# Fitting a minibinder to the loops of CheD

A phenylalanine sits on a surface loop of our target, the probable bacterial chemoreceptor glutamine deamidase CheD, and two helices of a 74-residue minibinder gather around its ring. Every structure here is a computer model, and every effect on binding is calculated rather than measured.

Target sequence: MKKISVGIADLRIAQSPNVLISYGLGSCVGVALHDPFEKIGGLAHVMLPTASGIRTGDPLKYADSAIEMIVVRMVDAGCARGALLAKMAGGADMFLCSASDVRPKIGERNVEAVRAKLKELRIPLVAEDVGGNYGRTVELETATGVFTVRSVRLGSKRL

Starting binder: MEHLYRKMAKHLSGQDAKDFRVLFDKYANGDKMSKGEARLFIALLKKVARKTDDPEVAVGFHEIHKVTTDKFLN

Computed backbone of the complex, before any changes:
């Protein structure tokens, strides 16, 4: 068993019995995909909602491009497209505004962009732990598809 | 349950379709499967999974795969 770290604006795929882990999810979203037949998982660490109206650059920072790429790589690795299930966590609002209605809502926008892209690709989103105002660490067990979310505030939750 | 069956079975033909009817009925009724039957059922589910992107079917695969593996292969 090996833990494989997924950094900001990056994605990795792995096979059983390896574990994909991503630290420091504030407003970023960790998107996990899993094929229970092949026991292959993918984890993306998404920073920004969509590239809509933006030219391609580093596609892995955007929700739409990152999800599209993780699906492509998982299918190339032997996954059945119709077996993929998704889970996500993160999308916190780390900024508390007391005097102004103008605040960055990047976490909410990331969550909605992930949700919209998964719907477009017809991949069911079956569990999530999003929002709040605290950081998260996530782990995807490729052997089981279990997505564990850890935070100092709420401890550990298995999705 | 018949709704999920029909969504899956339309992607199978011949002997695969006949086997899937029997094995899906066993799953739906909670009947016992041999290890060979459970492996065949999973193989048929994999065939369907490669031919469709229906989200209801994807959730169904996950549930059926887990139940079948836990009950008959572990």
């Amino acid at each position: 068993m090996k833990k494989i770290s997924v950094g900001i604006a990056d994605l990795r795929i792995a096979q059983s019995p390896n574990v994909l882990i991503s630290y420091g999810l504030g407003s970023c979203v960790g998107v996990a995909l899993h094929d229970p037949f092949e026991k292959i998982g993918g984890l993306a660490h998404v920073m920004l909602p969509t590239a809509s109206g933006i030219r391609t650059g580093d596609p892995l920072k955007y929700a739409d491009s990152a999800i599209e790429m993780i699906v492509v790589r998982m299918v190339d690795a032997g996954c059945a497209r119709g077996a993929l299930l998704a889970k996500m966590a993160g999308g916190a609002d780390m900024f508390l505004c007391s005097a102004s209605d103008v605040r960055p809502k990047i976490g909410e926008r990331n969550v909605e962009a992930v949700r919209a892209k998964l719907k477009e690709l017809r991949i069911p989103l079956v569990a999530e732990d999003v929002g709040g105002n605290y950081g998260r660490t996530v782990e995807l067990e490729t052997a089981t598809g279990v997505f564990t979310v850890r935070s100092v505030r709420l401890g550990s939750k298995r999705l | 349950m018949e709704h999920l069956y029909r969504k899956m079975a339309k992607h199978l033909s011949g002997q695969d379709a006949k086997d899937f009817r029997v094995l899906f009925d066993k799953y739906a009724n909670g009947d016992k499967m041999s290890k060979g039957e459970a492996r065949l059922f999973i193989a048929l589910l994999k065939k369907v999974a490669r031919k469709t992107d229906d989200p209801e079917v994807a959730v169904g695969f996950h549930e059926i795969h887990k139940v079948t593996t836990d009950k008959f292969l572990n």

That phenylalanine is the target's Phe37. The site also takes in neighboring Pro36 and Glu38, a short helical stretch at Gly82 and Ala83, Leu85 on a strand, and a loop carrying Arg122 and Pro124. The binder meets them with helix 3, helix 4 and the loop in between. All mutations are in the binder, and each variant is built on and compared with the baseline, the best design so far.

## L45W and F61Y

Against CheD, L45W with F61Y makes for a worse predicted binder. Leu45 on helix 3 and Phe61 on helix 4 both rest against the target's Phe37, and Phe61 also reaches Gly82 and Ala83. The variant has no reliable modelled pose, so its new contacts are unknown. Both side chains grow, which makes crowding a plausible but unconfirmed cause.

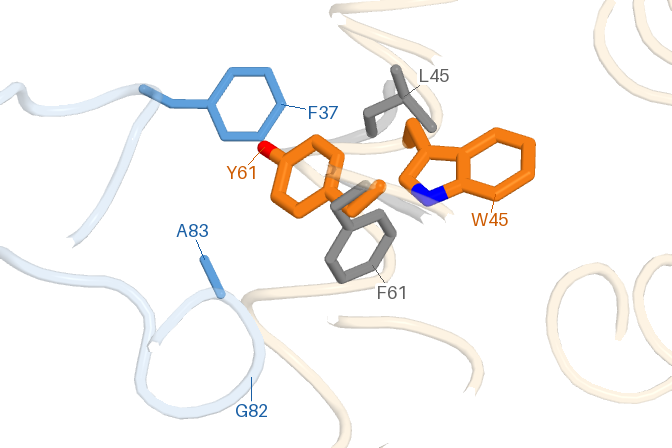
L45W and F61Y beside the target's Phe37, Gly82 and Ala83, with old side chains in gray, new ones in orange and target residues in blue. Dashes in these pictures mark polar contacts in a single prediction; a bond that most other predictions lack is treated as absent in the text.

## I42L and T52V

With I42L and T52V, the binder likely ranks above the baseline. Ile42 on helix 3 lies against the target's Phe37, which leucine only grazes. In the loop, threonine and valine at 52 both just brush the target's Gly82. Meanwhile the binder's Asp53 settles against Arg122, and its Arg50 loses touch with Ala80. These shifts don't clearly explain the gain or assign it to either mutation. Both enter the baseline.

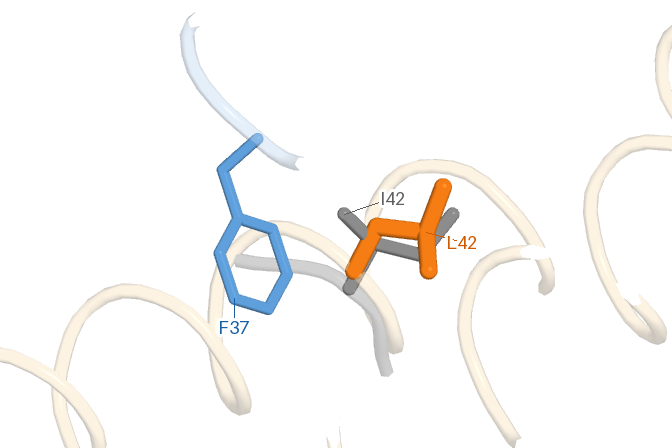
I42L next to the target's Phe37.

## A58T

Predicted binding to CheD, given A58T, rises sharply. Ala58 on helix 4 touches only the target's Pro124. Threonine keeps that contact, reaches Gly82 and Ala83, and forms a hydrogen bond to the backbone of Gly82, although the binder's Phe61 gives up Ala83.

Glycine has no side chain to grip, but its backbone offers a polar partner. Threonine probably suits the spot because it pairs a hydroxyl for that backbone with a methyl for the nonpolar surroundings. A58T is carried forward.

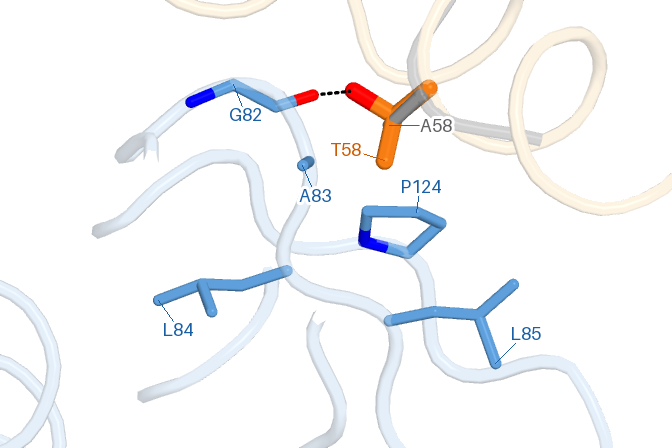
A58T among the target's Gly82, Ala83, Leu84, Leu85 and Pro124.

## V52T

The V52T variant should bind the target far less tightly than the baseline. In the current model, the loop's Val52 sits snugly against the target's Gly82, whereas threonine hardly reaches it. Next door, the backbone of the binder's Asp53 loses its hydrogen bond to Arg122.

The two side chains have nearly the same shape, so a nonpolar methyl seems to seat this loop better than a hydroxyl does. This reversal also suggests that T52V contributed to the earlier gain. Valine stays.

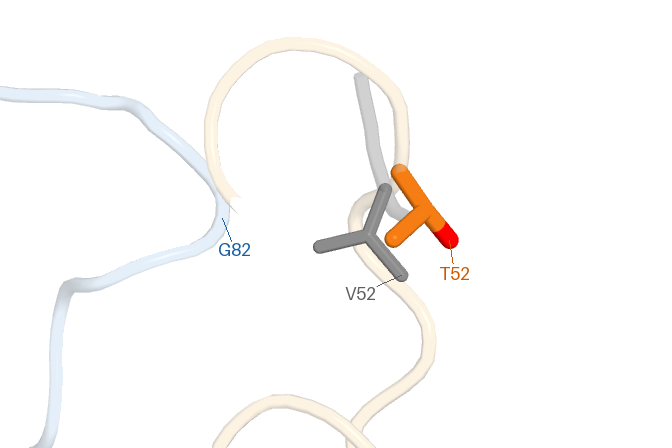
V52T beside the target's Gly82.

## L42S and D53W

Compared with the baseline, L42S with D53W produces looser predicted binding. Serine at 42, like leucine, only skims the target's Phe37. Tryptophan at 53 keeps the backbone hydrogen bond to Arg122 but trades aspartate's salt bridge for contact with the target's Arg81. The binder's Ala49 also slips off Phe37, and Val52 off Gly82. Losing the charge pair may matter, though the mutations can't be separated. Neither is kept.

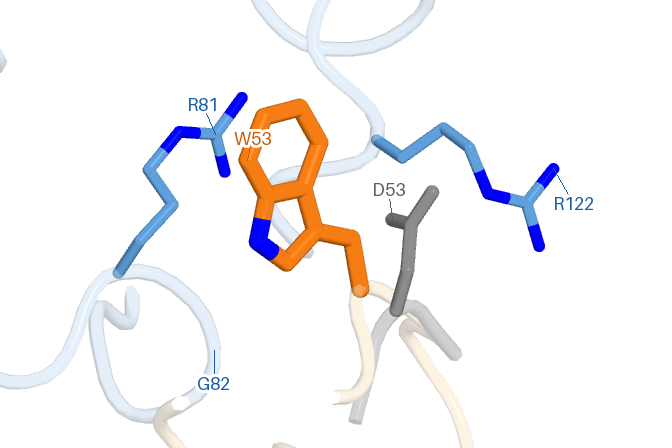
D53W with the target's Arg81, Gly82 and Arg122.

## A49I and P55W

Following A49I and P55W, the target is expected to be bound far worse than by the baseline. Ala49 on helix 3 nestles against the target's Phe37 and Ala83, close enough for a backbone-to-backbone hydrogen bond with Gly82. Pro55 on helix 4 leans on Arg122 and Pro124. The modelling finds no trustworthy pose for the variant. Such close approaches may leave little room for larger side chains, but either mutation could be responsible, and both are dropped.

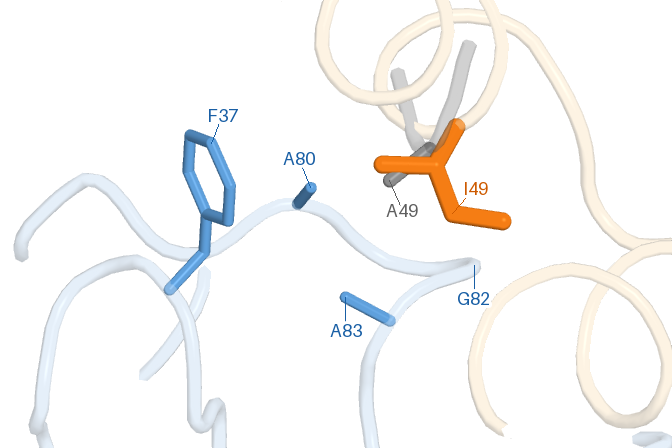
A49I near the target's Phe37, Ala80, Gly82 and Ala83.

## D53E and H65F

Against the target, D53E with H65F makes for a much worse binder in the prediction. Glutamate retains the negative charge and the backbone hydrogen bond, yet it loses the salt bridge to the target's Arg122 and lies against Arg81. The binder's Val52 also leaves Gly82. On helix 4, phenylalanine at 65 preserves histidine's contacts with the target's Pro36 and Phe37, but its ring cannot hydrogen-bond to the Pro36 backbone. Each conservative-looking swap thus removes a polar interaction, and the baseline stands.

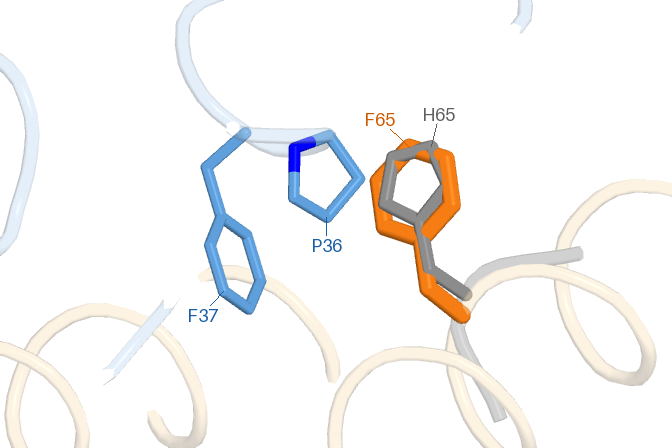
H65F beside the target's Pro36 and Phe37.

## F61L

With F61L, the binder likely ranks higher than the baseline. Phe61 on helix 4 touches the target's Phe37 and Gly82, while leucine touches only Phe37. The contacts alone don't account for the improvement. Perhaps a smaller hydrophobic side chain fits more comfortably now that the binder's Thr58 occupies the space by Gly82 and Ala83. F61L joins the baseline.

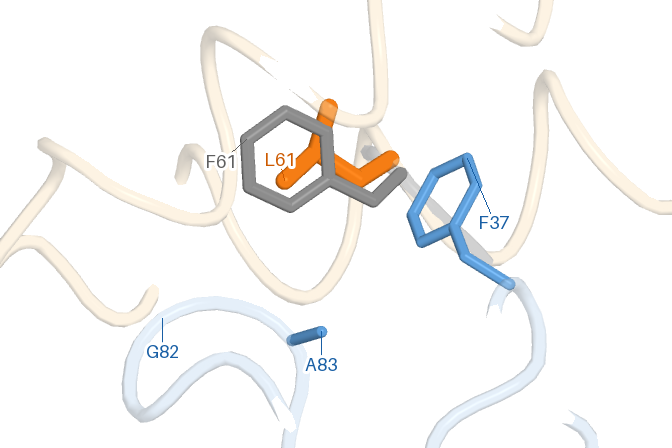
F61L with the target's Phe37, Gly82 and Ala83.

## P55A

Given P55A, modelled binding drops. Proline near the start of helix 4 contacts the target's Arg122 and Pro124, and alanine holds on to Pro124 alone. The binder's Asp53 presses against Arg122 but loses its backbone hydrogen bond there. Proline's rigid ring may both supply surface and hold the preceding loop in position, so it remains.

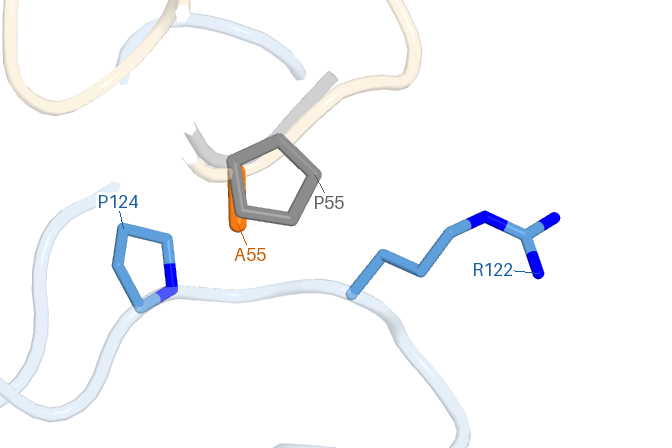
P55A next to the target's Arg122 and Pro124.

## K46E and H62F

The K46E and H62F variant should bind much less tightly than the baseline. Lys46 on helix 3 lies along the target's Phe37 and forms a salt bridge with Glu38. Glutamate still touches the ring, but puts a negative charge beside another. On helix 4, phenylalanine at 62 keeps histidine's contacts with the target's Pro36 and Leu85 while losing its hydrogen bond to the Ala83 backbone. Repulsion and the missing bond could both contribute, and neither mutation is retained.

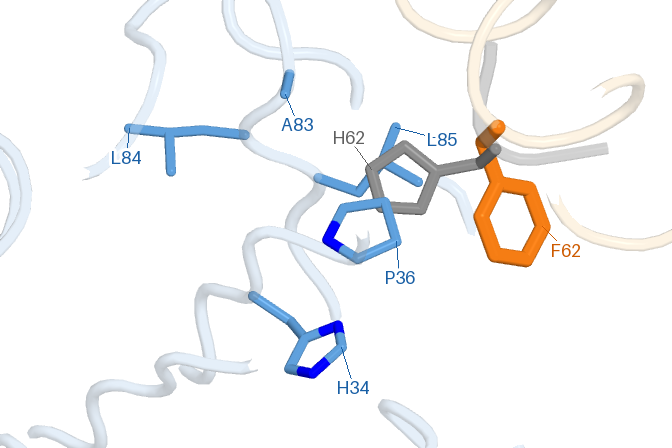
H62F among the target's His34, Pro36, Ala83, Leu84 and Leu85.

## L45Y

L45Y produces far looser computed binding than the baseline. Leu45 on helix 3 fits against the target's Phe37, but the larger tyrosine scarcely touches it. Placing one aromatic residue near another doesn't guarantee that they stack. Leucine's shape appears to suit this space better, a reading consistent with the earlier variant containing L45W. Leucine stays.

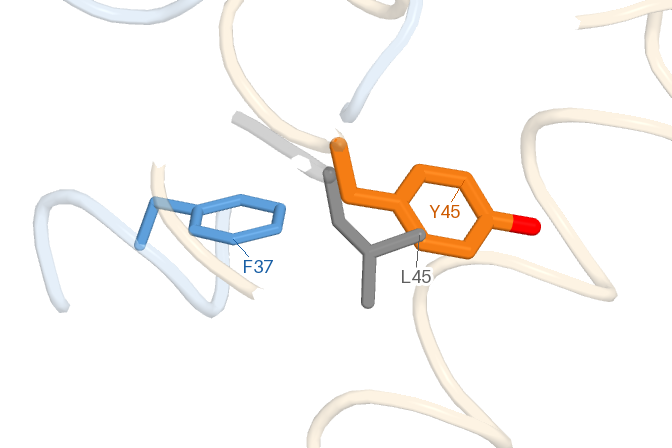
L45Y beside the target's Phe37.

## D54Y

Following D54Y, the target is predicted to be bound worse than by the baseline. Both aspartate and tyrosine at this loop position make only glancing contact with the target's Arg122. The changes appear nearby: the binder's Asp53 gains contact and a salt bridge with Arg81 but loses its backbone hydrogen bond to Arg122, and Val52 comes away from Gly82. Asp54 may help shape the loop, and it is retained.

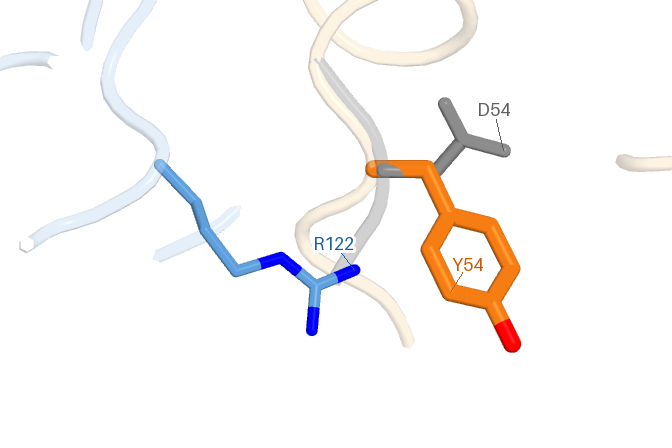
D54Y near the target's Arg122.

## T58P

Against CheD, T58P makes for a far worse modelled binder. Proline touches the target's Gly82, Ala83 and Pro124 just as threonine does, but the hydrogen bond to the Gly82 backbone disappears, and the binder's Pro55 loses Pro124. Proline may also distort helix 4. Since alanine lacks that bond too, the comparison suggests that threonine's hydroxyl matters beyond simply filling space. Thr58 remains.

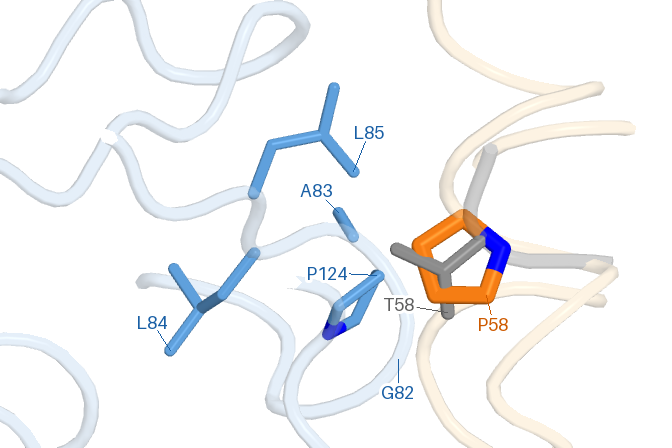
T58P among the target's Gly82, Ala83, Leu84, Leu85 and Pro124.

## D53W and H65W

With D53W and H65W, the binder likely ranks far below the baseline. Tryptophan at 53 rests on the target's Arg81, this time losing both the salt bridge and the backbone hydrogen bond to Arg122, and the binder's Val52 parts from Gly82. Tryptophan at 65 keeps histidine's contacts and its hydrogen bond to Pro36, and extends to the target's Thr144. The lost contacts cluster in the loop, though extra bulk at 65 could also carry a cost. Both mutations are set aside.

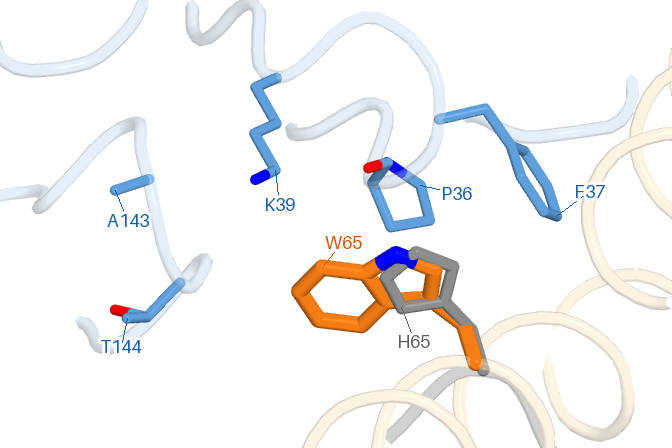
H65W with the target's Pro36, Phe37, Lys39, Ala143 and Thr144.

## L61G

Predicted binding, given L61G, falls steeply. Leucine rests on the target's Phe37, which glycine all but misses, and added contact between the binder's Asp53 and Arg122 doesn't compensate. Glycine probably leaves a gap and makes helix 4 less stable. Position 61 seems to prefer a medium-sized hydrophobic side chain to either a ring or none, and leucine stays.

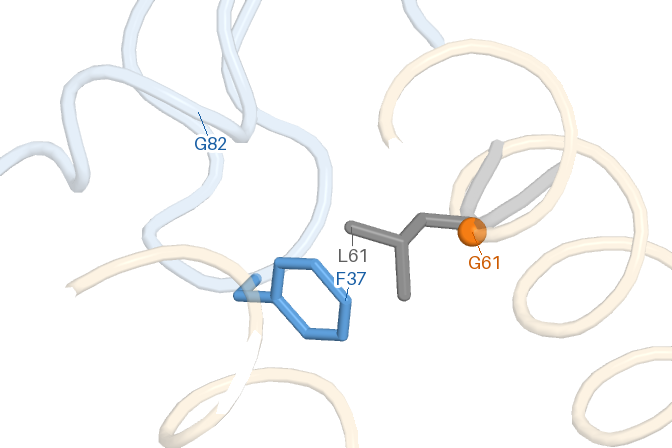
L61G beside the target's Phe37 and Gly82.

## D53G and H62N

The D53G and H62N variant should bind less tightly than the baseline. Glycine keeps the backbone hydrogen bond to the target's Arg122 but cannot form the salt bridge. Asparagine at 62 reproduces histidine's contacts with the target's Pro36 and Leu85, along with the hydrogen bond to Ala83. The missing salt bridge or a floppier loop is a plausible cause, though neither mutation is tested alone. The baseline is unchanged.

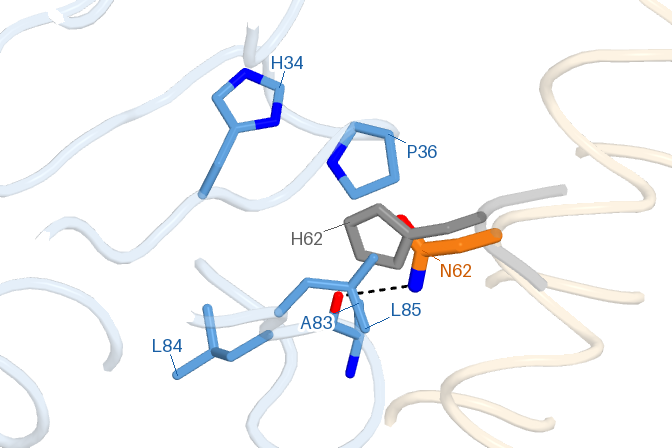
H62N among the target's His34, Pro36, Ala83, Leu84 and Leu85.

## The resulting design

The best design carries I42L, T52V, A58T and F61L. It is predicted to bind far better than the starting binder, with a confidently modelled interface.

Final sequence: MEHLYRKMAKHLSGQDAKDFRVLFDKYANGDKMSKGEARLFLALLKKVARKVDDPEVTVGLHEIHKVTTDKFLN

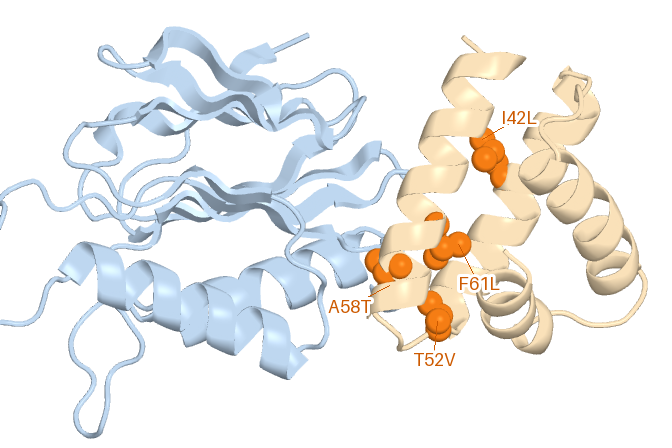
The final complex, with the target in pale blue, the binder in pale orange and side chains that differ from the start as orange spheres.

## What CheD wants from a binder

Around the target's Phe37, the predictions favor moderate aliphatic side chains, with leucine at binder positions 45 and 61. Near Gly82 they favor nonpolar valine at 52 and threonine at 58, which bonds to the target's backbone. Small Ala49 approaches that backbone closely, while Pro55 and Val59 cover Pro124.

The favored design also matches the target's charges, with Lys46 and Arg50 facing Glu38 and Asp53 facing Arg122. Its His62 and His65 combine packing with hydrogen bonds to the backbones of Ala83 and Pro36. The evidence for these charged and polar residues is less direct, since they change only in paired mutations or, for Arg50, not at all.

The predictions discourage aromatic bulk at 45, glycine at 61, proline at 58 and probably a negative charge opposite Glu38. They also argue against disturbing the loop from 52 to 54 or the proline that follows it, where even a residue that hardly meets the target can affect how its neighbors sit.